Engineer: A helical isoleucine, with a leucine right beside it, marks the site on our target, an EthD domain-containing protein from Leotiomycetes. The binder is a nanobody, numbered sequentially along its chain.

Target: MAPPGLLWVNSKITSPQVSKDSFNKWYNQVHIPDIFASQGIESACRYKSTNPSADHPYLALYHIKDLDFLISAEFQAIPRTSTDYFPGPTHLCFDYAHFTSRIYEHIDTYEPDPVVSAAQRILISLL

Starting nanobody: QVQLVESGGGLVQPGRSLRLSCAASGYNFDIFATAWYRQAPGKQRELVASIFGEVLTKYADSVKGRFTISRDNGKNTVYLQMNSLKPEDTAVYYCNVNYPNYWGQGTQVTVSS

The predicted pose of the binder on its target:
């Protein structure tokens, strides 16, 4: 059993046939839900670089329950096509965008007390 | 377009080594696993080894410690180093990439005394 970790994915649009809005809509509404359906991830976040000259301006971070997921049939089976978001004949995201990745093994998690105070929450409920 | 070219198969005596190569084009190794499978006559195709990136690997129990999957930095080539070959390793070895679920034509490995 492999440790938990992080899949770090950069992307850029490589074709004028796919707009920024369309790519991000596909990513957020189709691709990430498809990845969650594979049952291999705990969470996903998407970011855009603040650097206008960034070569791959989009970032997705996936917290992986077990890094062996990345070499599993379930990961390989995640859909990479969409007729709604990618032109034919293939409808394949890889024909319209380029992706790179890095893999990190989890070392530690720092989570300070997530509650400002329980007393403040009680006070709010008494108002 | 994904294209896979396998090479390195052959006839060898037990205990010898072979190195298989899978040269891929149009495939992004950074975001997919690449795998070696094998199929012996009359048997189902089975996973031998897989690799994601350069370091995340998985092996069938029957080949652990004898086979090593690796990827060449700067080339789209995945290797299977097969050491201490046994007659039961005799099979057609296939390179597989997930998308578009493409298989190479296979390379025959025959281990015979």
């Amino acid at each position: 059993m492999a440790p938990p970790g992080l899949l770090w994915v950069n992307s850029k649009i490589t074709s004028p046939q796919v707009s920024k809005d369309s790519f991000n809509k596909w990513y957020n509404q189709v691709h990430i839900p498809d990845i969650f359906a594979s049952q291999g991830i705990e969470s996903a976040c998407r970011y855009k670089s603040t650097n206008p000259s960034a070569d791959h301006p989009y970032l997705a971070l996936y917290h992986i329950k077990d890094l062996d997921f990345l070499i599993s049939a379930e990961f390989q089976a995640i859909p990479r096509t969409s007729t709604d978001y990618f032109p034919g004949p293939t409808h394949l995201c890889f024909d319209y965008a380029h992706f790179t990745s890095r893999i990190y093994e989890h070392i530690d998690t720092y989570e300070p007390d997530p509650v400002v105070s329980a007393a403040q929450r009680i006070l709010i409920s008494l108002l | 377009q994904v294209q896979l070219v396998e090479s390195g198969g052959g006839l060898v005596q037990p205990g010898r080594s072979l190195r298989l190569s899978c040269a891929a084009s149009g495939y992004n190794f950074d975001i997919f696993a690449t795998a070696w499978y094998r199929q012996a006559p009359g048997k189902q195709r089975e996973l031998v080894a897989s690799i994601f990136g350069e370091v995340l690997t998985k092996y069938a129990d029957s080949v652990k410690g004898r086979f090593t999957i690796s990827r060449d930095n700067g080339k789209n080539t995945v290797y299977l180093q097969m050491n201490s070959l046994k007659p039961e390793d005799t099979a057609v070895y296939y390179c597989n990439v997930n998308y578009p679920n493409y298989w190479g034509q296979g390379t025959q490995v025959t281990v015979s005394s």

How do they meet?

Analyst: The nanobody's CDR2 lies against that pair, the target's I71 and L70. CDR1 reaches the strand at target F99 to S101, and CDR3 sits by target Q76. All structures and binding effects here are computational predictions, with no experimental measurements behind them.

Engineer: What does N28F+S50D do, in CDR1 and CDR2?

Analyst: Predicted affinity falls, and the complex cannot be placed reliably. Binder N28 hydrogen-bonds to the backbone of target F99, which a phenylalanine side chain cannot do. Binder S50 grazes target I71, where aspartate would bring charge against hydrocarbon. Either could be responsible.

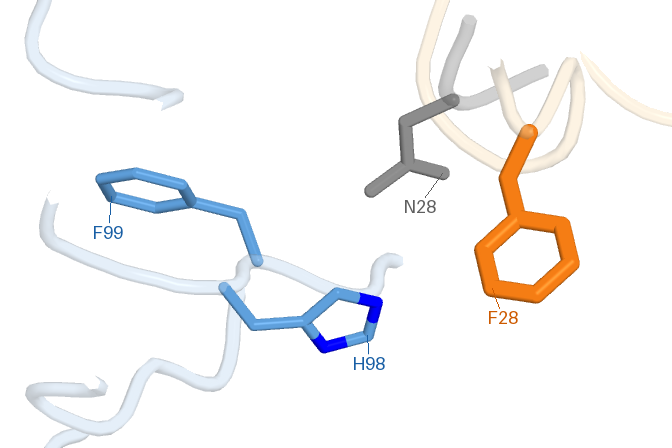
N28F, laid onto the earlier pose near target H98 and F99, with the old side chain gray, the new one orange and target residues blue. Here and below, any dashes link polar atoms that lie close in one sampled model; the description keeps to bonds found in a majority of the models.

Engineer: And D30L+N96Q, in CDR1 and CDR3?

Analyst: It ranks lower, with no dependable pose. In the current lead, binder D30 rests on target T100 and bonds to S101 through its backbone, while binder N96 only brushes target Q76. Leucine could keep a backbone bond, so these contacts don't explain the loss.

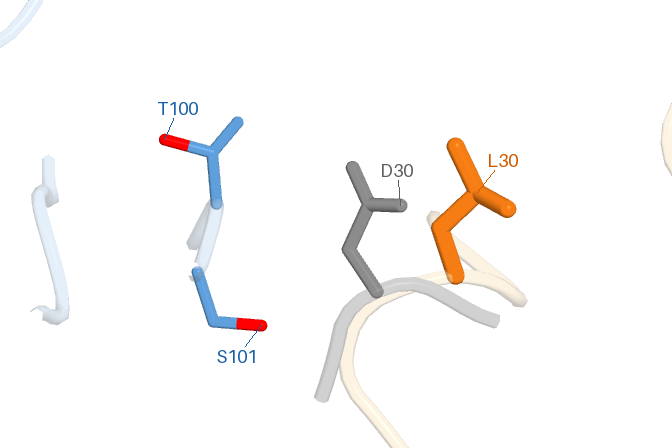
D30L beside target T100 and S101.

Engineer: What about two glycines, A33G+N98G, in CDR1 and CDR3?

Analyst: Predicted binding is essentially unchanged. Binder position 33 still makes only glancing contact with the target's helix, and position 98 gives up its packing and hydrogen bond at target Q76. Binder Y99 gains a backbone-to-backbone bond with Q76 and packs on P79, while binder Y102 replaces it at target L92. The rearrangement may offset the losses, and the current lead stays.

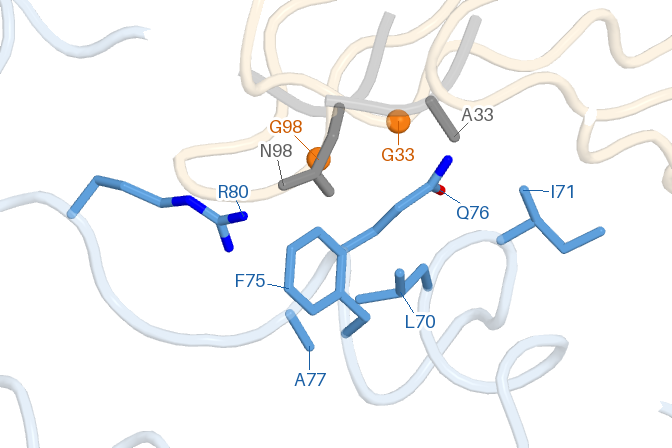
A33G+N98G with target L70, I71, F75 and Q76.

Engineer: How does G53N fare in CDR2?

Analyst: It ranks about level and isn't kept. Binder G53 has no steady contact, whereas asparagine hydrogen-bonds to target S101, including its backbone, and packs on I103. Those bonds may only repay the cost of taking polar groups out of water.

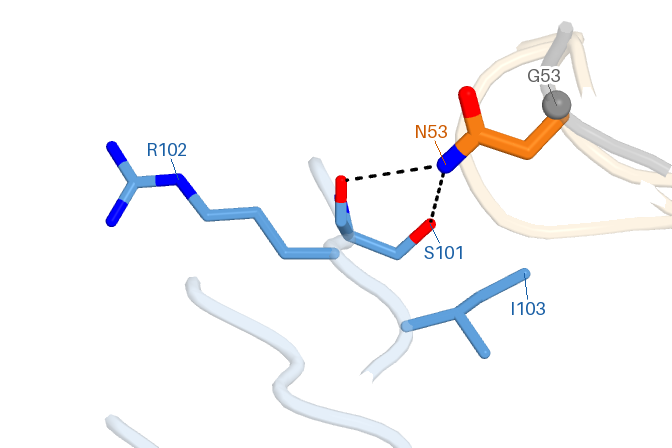
G53N next to target S101, R102 and I103.

Engineer: What happens with S50P?

Analyst: The prediction hardly moves, so serine stays. Proline turns the light touch on target I71 into real packing. A small nonpolar ring appears acceptable there, but brings no net gain.

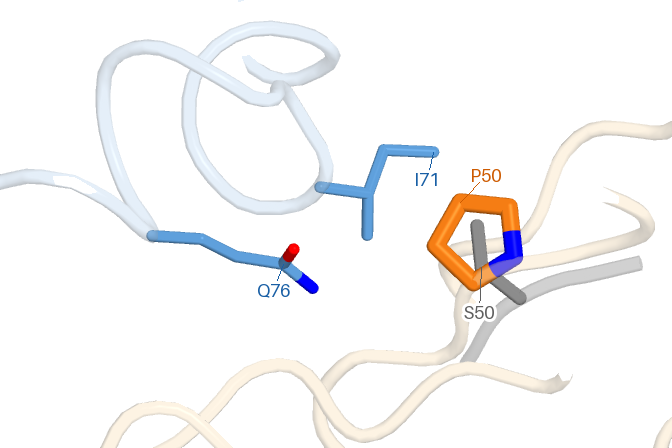
S50P near target I71 and Q76.

Engineer: And S50D alone?

Analyst: Predicted binding is reduced, and no convincing pose emerges. Serine and proline both fit beside target I71, so the likely problem is a carboxylate stripped of water against a nonpolar side chain. This edit could account for the earlier N28F+S50D result, leaving the effect of N28F unknown.

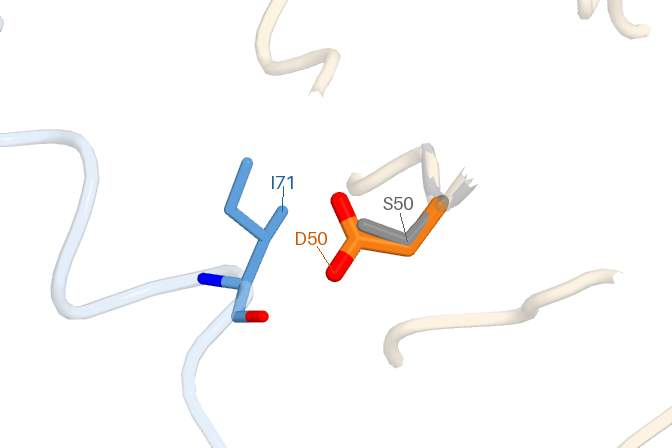
S50D, laid onto the earlier pose beside target I71.

Engineer: What comes of A33L+F52W+Y99F, one edit in each CDR?

Analyst: It comes out behind in the prediction, without a trustworthy pose. Binder F52 nestles among target L7, L70, F75 and I103, where tryptophan might be too large. Leucine adds bulk where binder A33 skims the helix, and binder Y99, which lies on target T81 and L92, loses its hydroxyl. Crowding is plausible, but no single edit can be blamed.

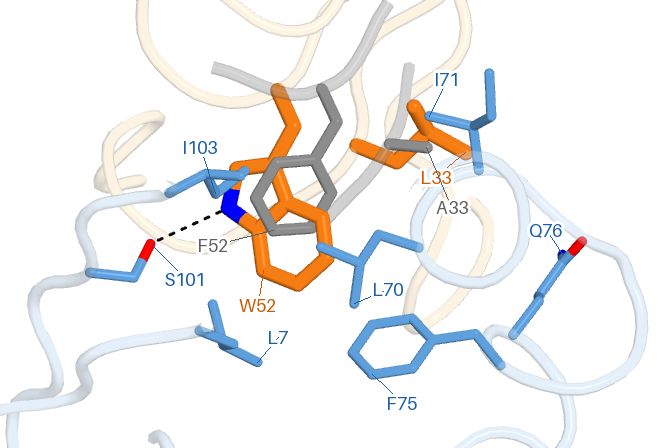
A33L+F52W among target L7, L70, I71, F75 and I103.

Engineer: What does L56I do in CDR2?

Analyst: Predicted affinity rises, and this becomes the current lead. Binder L56 packs on target L67, L70, I71 and I103; isoleucine keeps L67 and I71 in this model. Elsewhere, binder Y99 gains a hydrogen bond to the backbone of target R80. Branching closer to the backbone may seat the nanobody better, though the local contacts alone don't explain the gain.

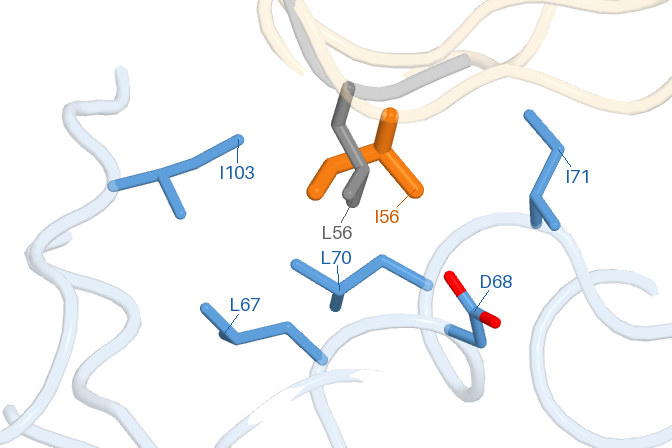
L56I with target L67, L70, I71 and I103.

Engineer: How about A33E+G53L?

Analyst: Predicted affinity falls sharply, and the pose becomes uncertain. Binder A33 now packs on target I71, so glutamate would push charge toward that nonpolar surface. Binder G53 just brushes target I103, and leucine could crowd it, although asparagine was tolerated. I suspect the charge, but the pair doesn't isolate it.

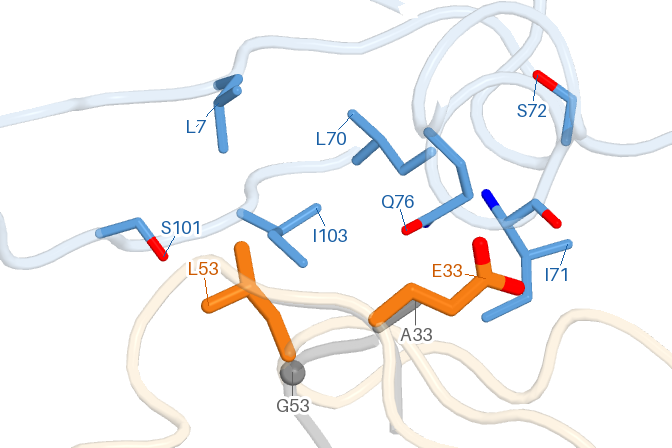
A33E+G53L, laid onto the earlier pose near target L70, I71, S101 and I103.

Engineer: And S50E?

Analyst: It ranks far lower, with no reliable placement. Binder S50 packs against target I71 in the current lead. Both acidic replacements have now done worse, which suggests that this spot resists negative charge at either side-chain length.

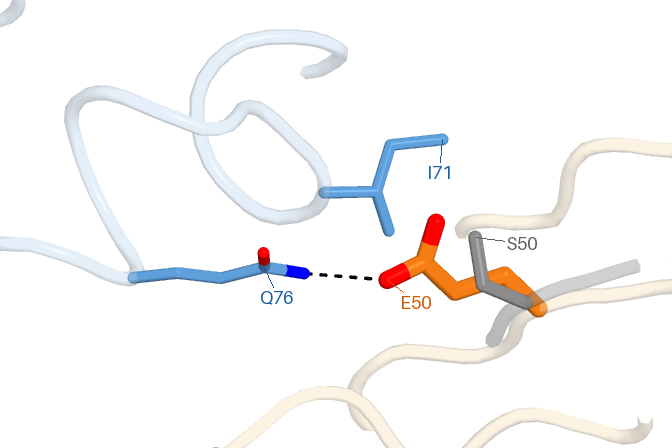
S50E beside target I71 and Q76.

Engineer: What about D30P+F32N, both in CDR1?

Analyst: Predicted binding stays about the same, and neither edit is carried forward. Binder P30 preserves the packing on target T100 and the backbone bond to S101, so the aspartate seems dispensable. Binder N32 still lies on target F94, as phenylalanine did, and adds a hydrogen bond to R80. Binder I31 also bonds to R80 and binder N28 gains packing on target F94 and F99, but binder Y99 loses its R80 bond.

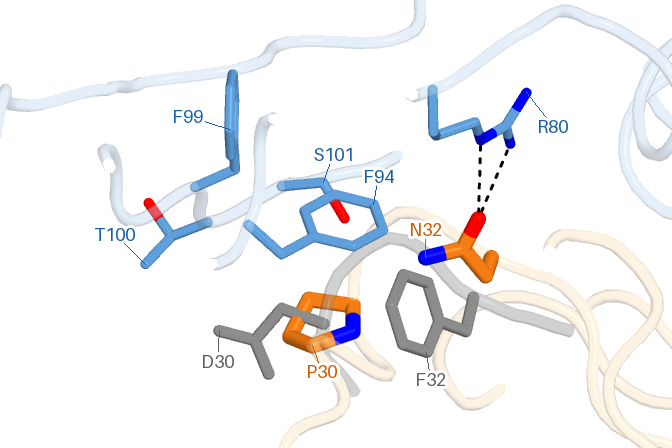
D30P+F32N with target R80, F94, T100 and S101.

Engineer: Where does A33I+N98G land?

Analyst: It comes out ahead in the prediction and becomes the current lead. Where binder A33 packed only on target I71, isoleucine reaches L70, I71, F75 and Q76. Binder G98 trades packing on Q76 for a backbone hydrogen bond to it, and binder I31 gains packing on target T100. N98G was part of a neutral pair earlier, so filling nonpolar space at 33 is an appealing explanation, but the edits may depend on each other.

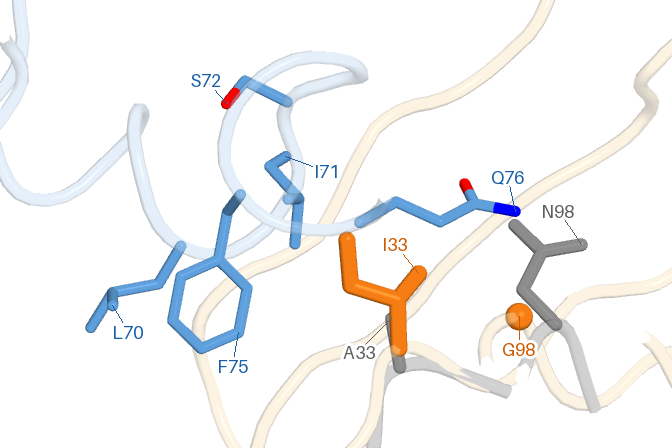
A33I+N98G against target L70, I71, F75 and Q76.

Engineer: What does I31V do in CDR1?

Analyst: It is predicted to bind more tightly, so it is kept. Valine packs on the same target residues as isoleucine, F94, F99 and T100, while binder G98 loses its bond to Q76. The contacts offer no clear reason; perhaps the shorter side chain fits with less strain.

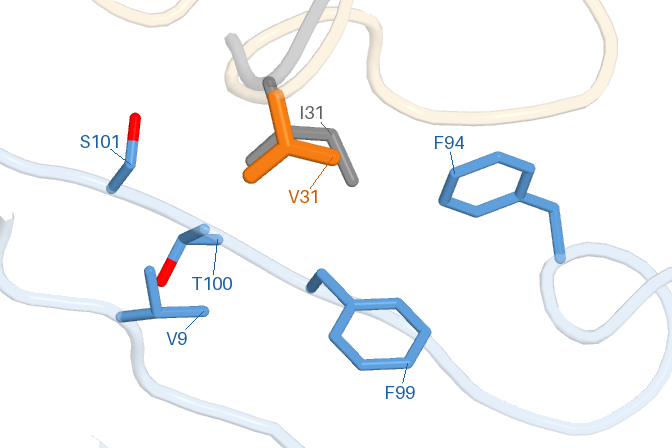
I31V near target F94, F99 and T100.

Engineer: And N28T+F29L+Y99N, across CDR1 and CDR3?

Analyst: Predicted binding is improved, and all three enter the current lead. Binder T28 keeps the hydrogen bond N28 now makes to target H98 and adds packing there, but drops the bond to the target's F99 backbone. Binder position 29 has no steady contact before or after. Binder Y99 lay on target P79 and R80; asparagine instead packs on Q76 and bonds to the backbones of Q76 and I78. Binder P100 also gains packing on target F94. A compact amide suits exposed backbone, though the credit belongs to the set.

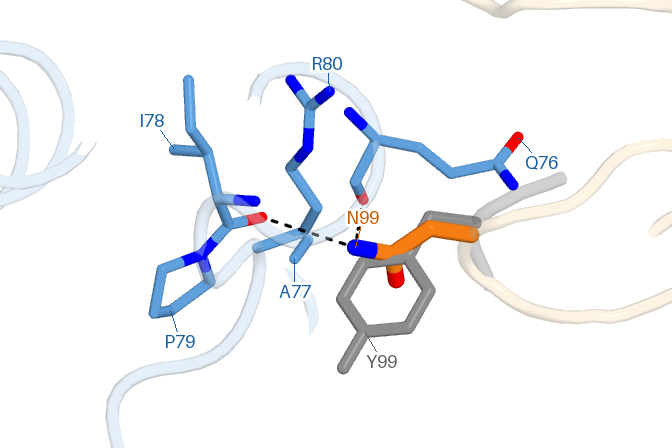
Y99N beside target Q76, I78, P79 and R80.

Engineer: What happens with D30I+F32L+F52I?

Analyst: Predicted binding is greatly reduced, and no credible pose remains. Binder D30 lies on target T100 and bonds to S101, and binder F32 lies on target F94, but those positions tolerated proline and asparagine. That casts suspicion on losing the binder's F52 ring from among target L7, L70, F75 and I103, without proving it.

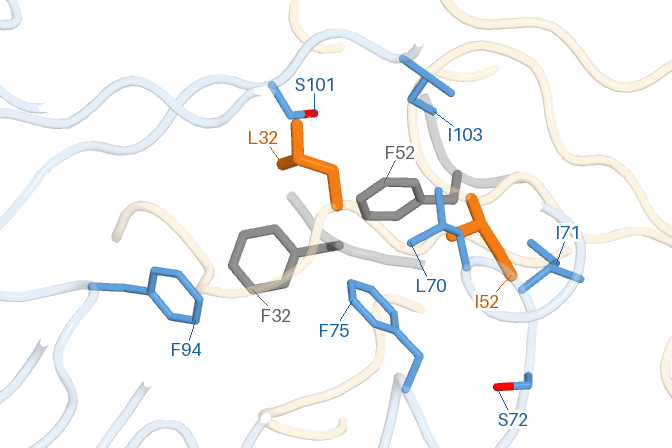
F32L+F52I, laid onto the earlier pose near target L70, F75, F94 and I103.

Engineer: How does V31G+I33V+I51K fare?

Analyst: It comes out far behind in the prediction, with the pose unresolved. Glycine removes the side chain binder V31 sets against target F94, F99 and T100. Valine shortens binder I33, which rests on target I71, F75 and Q76. Lysine puts charge in CDR2 where binder I51 grazes target I71. Any of these could contribute.

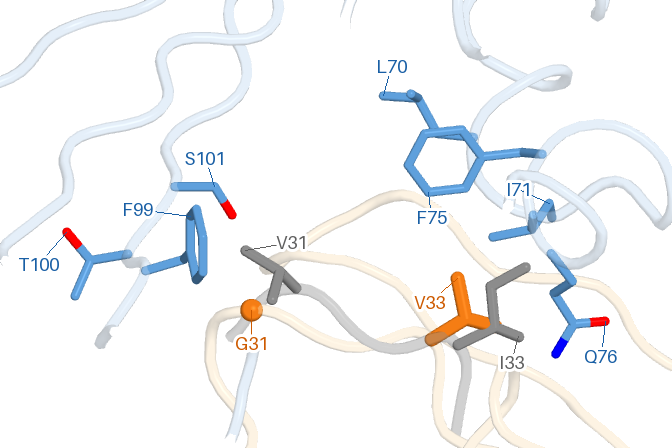
V31G+I33V with target I71, F75, Q76, F99 and T100.

Engineer: Which design is best overall?

Analyst: The one carrying N28T+F29L+I31V+A33I+L56I+N98G+Y99N. It ranks far higher than the start, and its predicted interface is confident.

Final nanobody: QVQLVESGGGLVQPGRSLRLSCAASGYTLDVFITAWYRQAPGKQRELVASIFGEVITKYADSVKGRFTISRDNGKNTVYLQMNSLKPEDTAVYYCNVGNPNYWGQGTQVTVSS

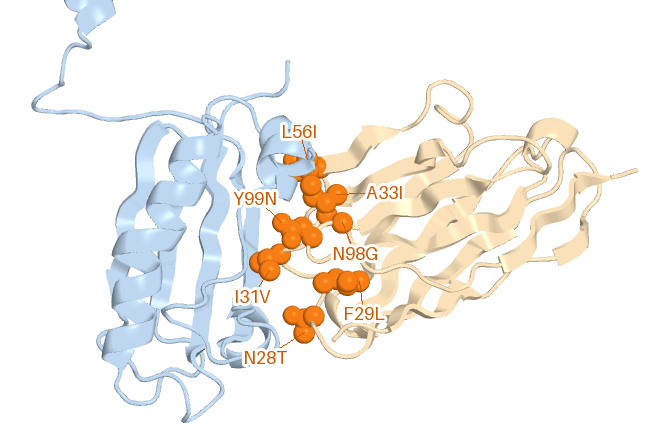
The whole final complex, with the target pale blue, the binder pale orange and side chains that differ from the start as orange spheres.

Engineer: So what does this target want from a binder?

Analyst: The predictions favor nonpolar side chains of well-matched size at the center. Binder F52 sits among target L7, L70, F75 and I103, and binder I33 covers I71, F75 and Q76. Binder I56 reaches target L67, L70, I71 and I103 in the final model, with binder S50 and K58 also against I71. A second patch around target F94 takes a small branched residue at binder 31, flanked by binder Y27, F32 and P100.

At the edges, the predictions favor compact polar groups: binder T28 at target H98, and binder N99 at the Q76 and I78 backbones. Binder Y27 also bonds to target D95, and the backbone of binder 30 to target S101.

They disfavor acidic residues at binder 50, beside target I71. Charge at 33, replacing F52 and stripping the side chain from 31 also look risky, though each appears only in combinations. Extra hydrogen bonds alone need not raise predicted affinity.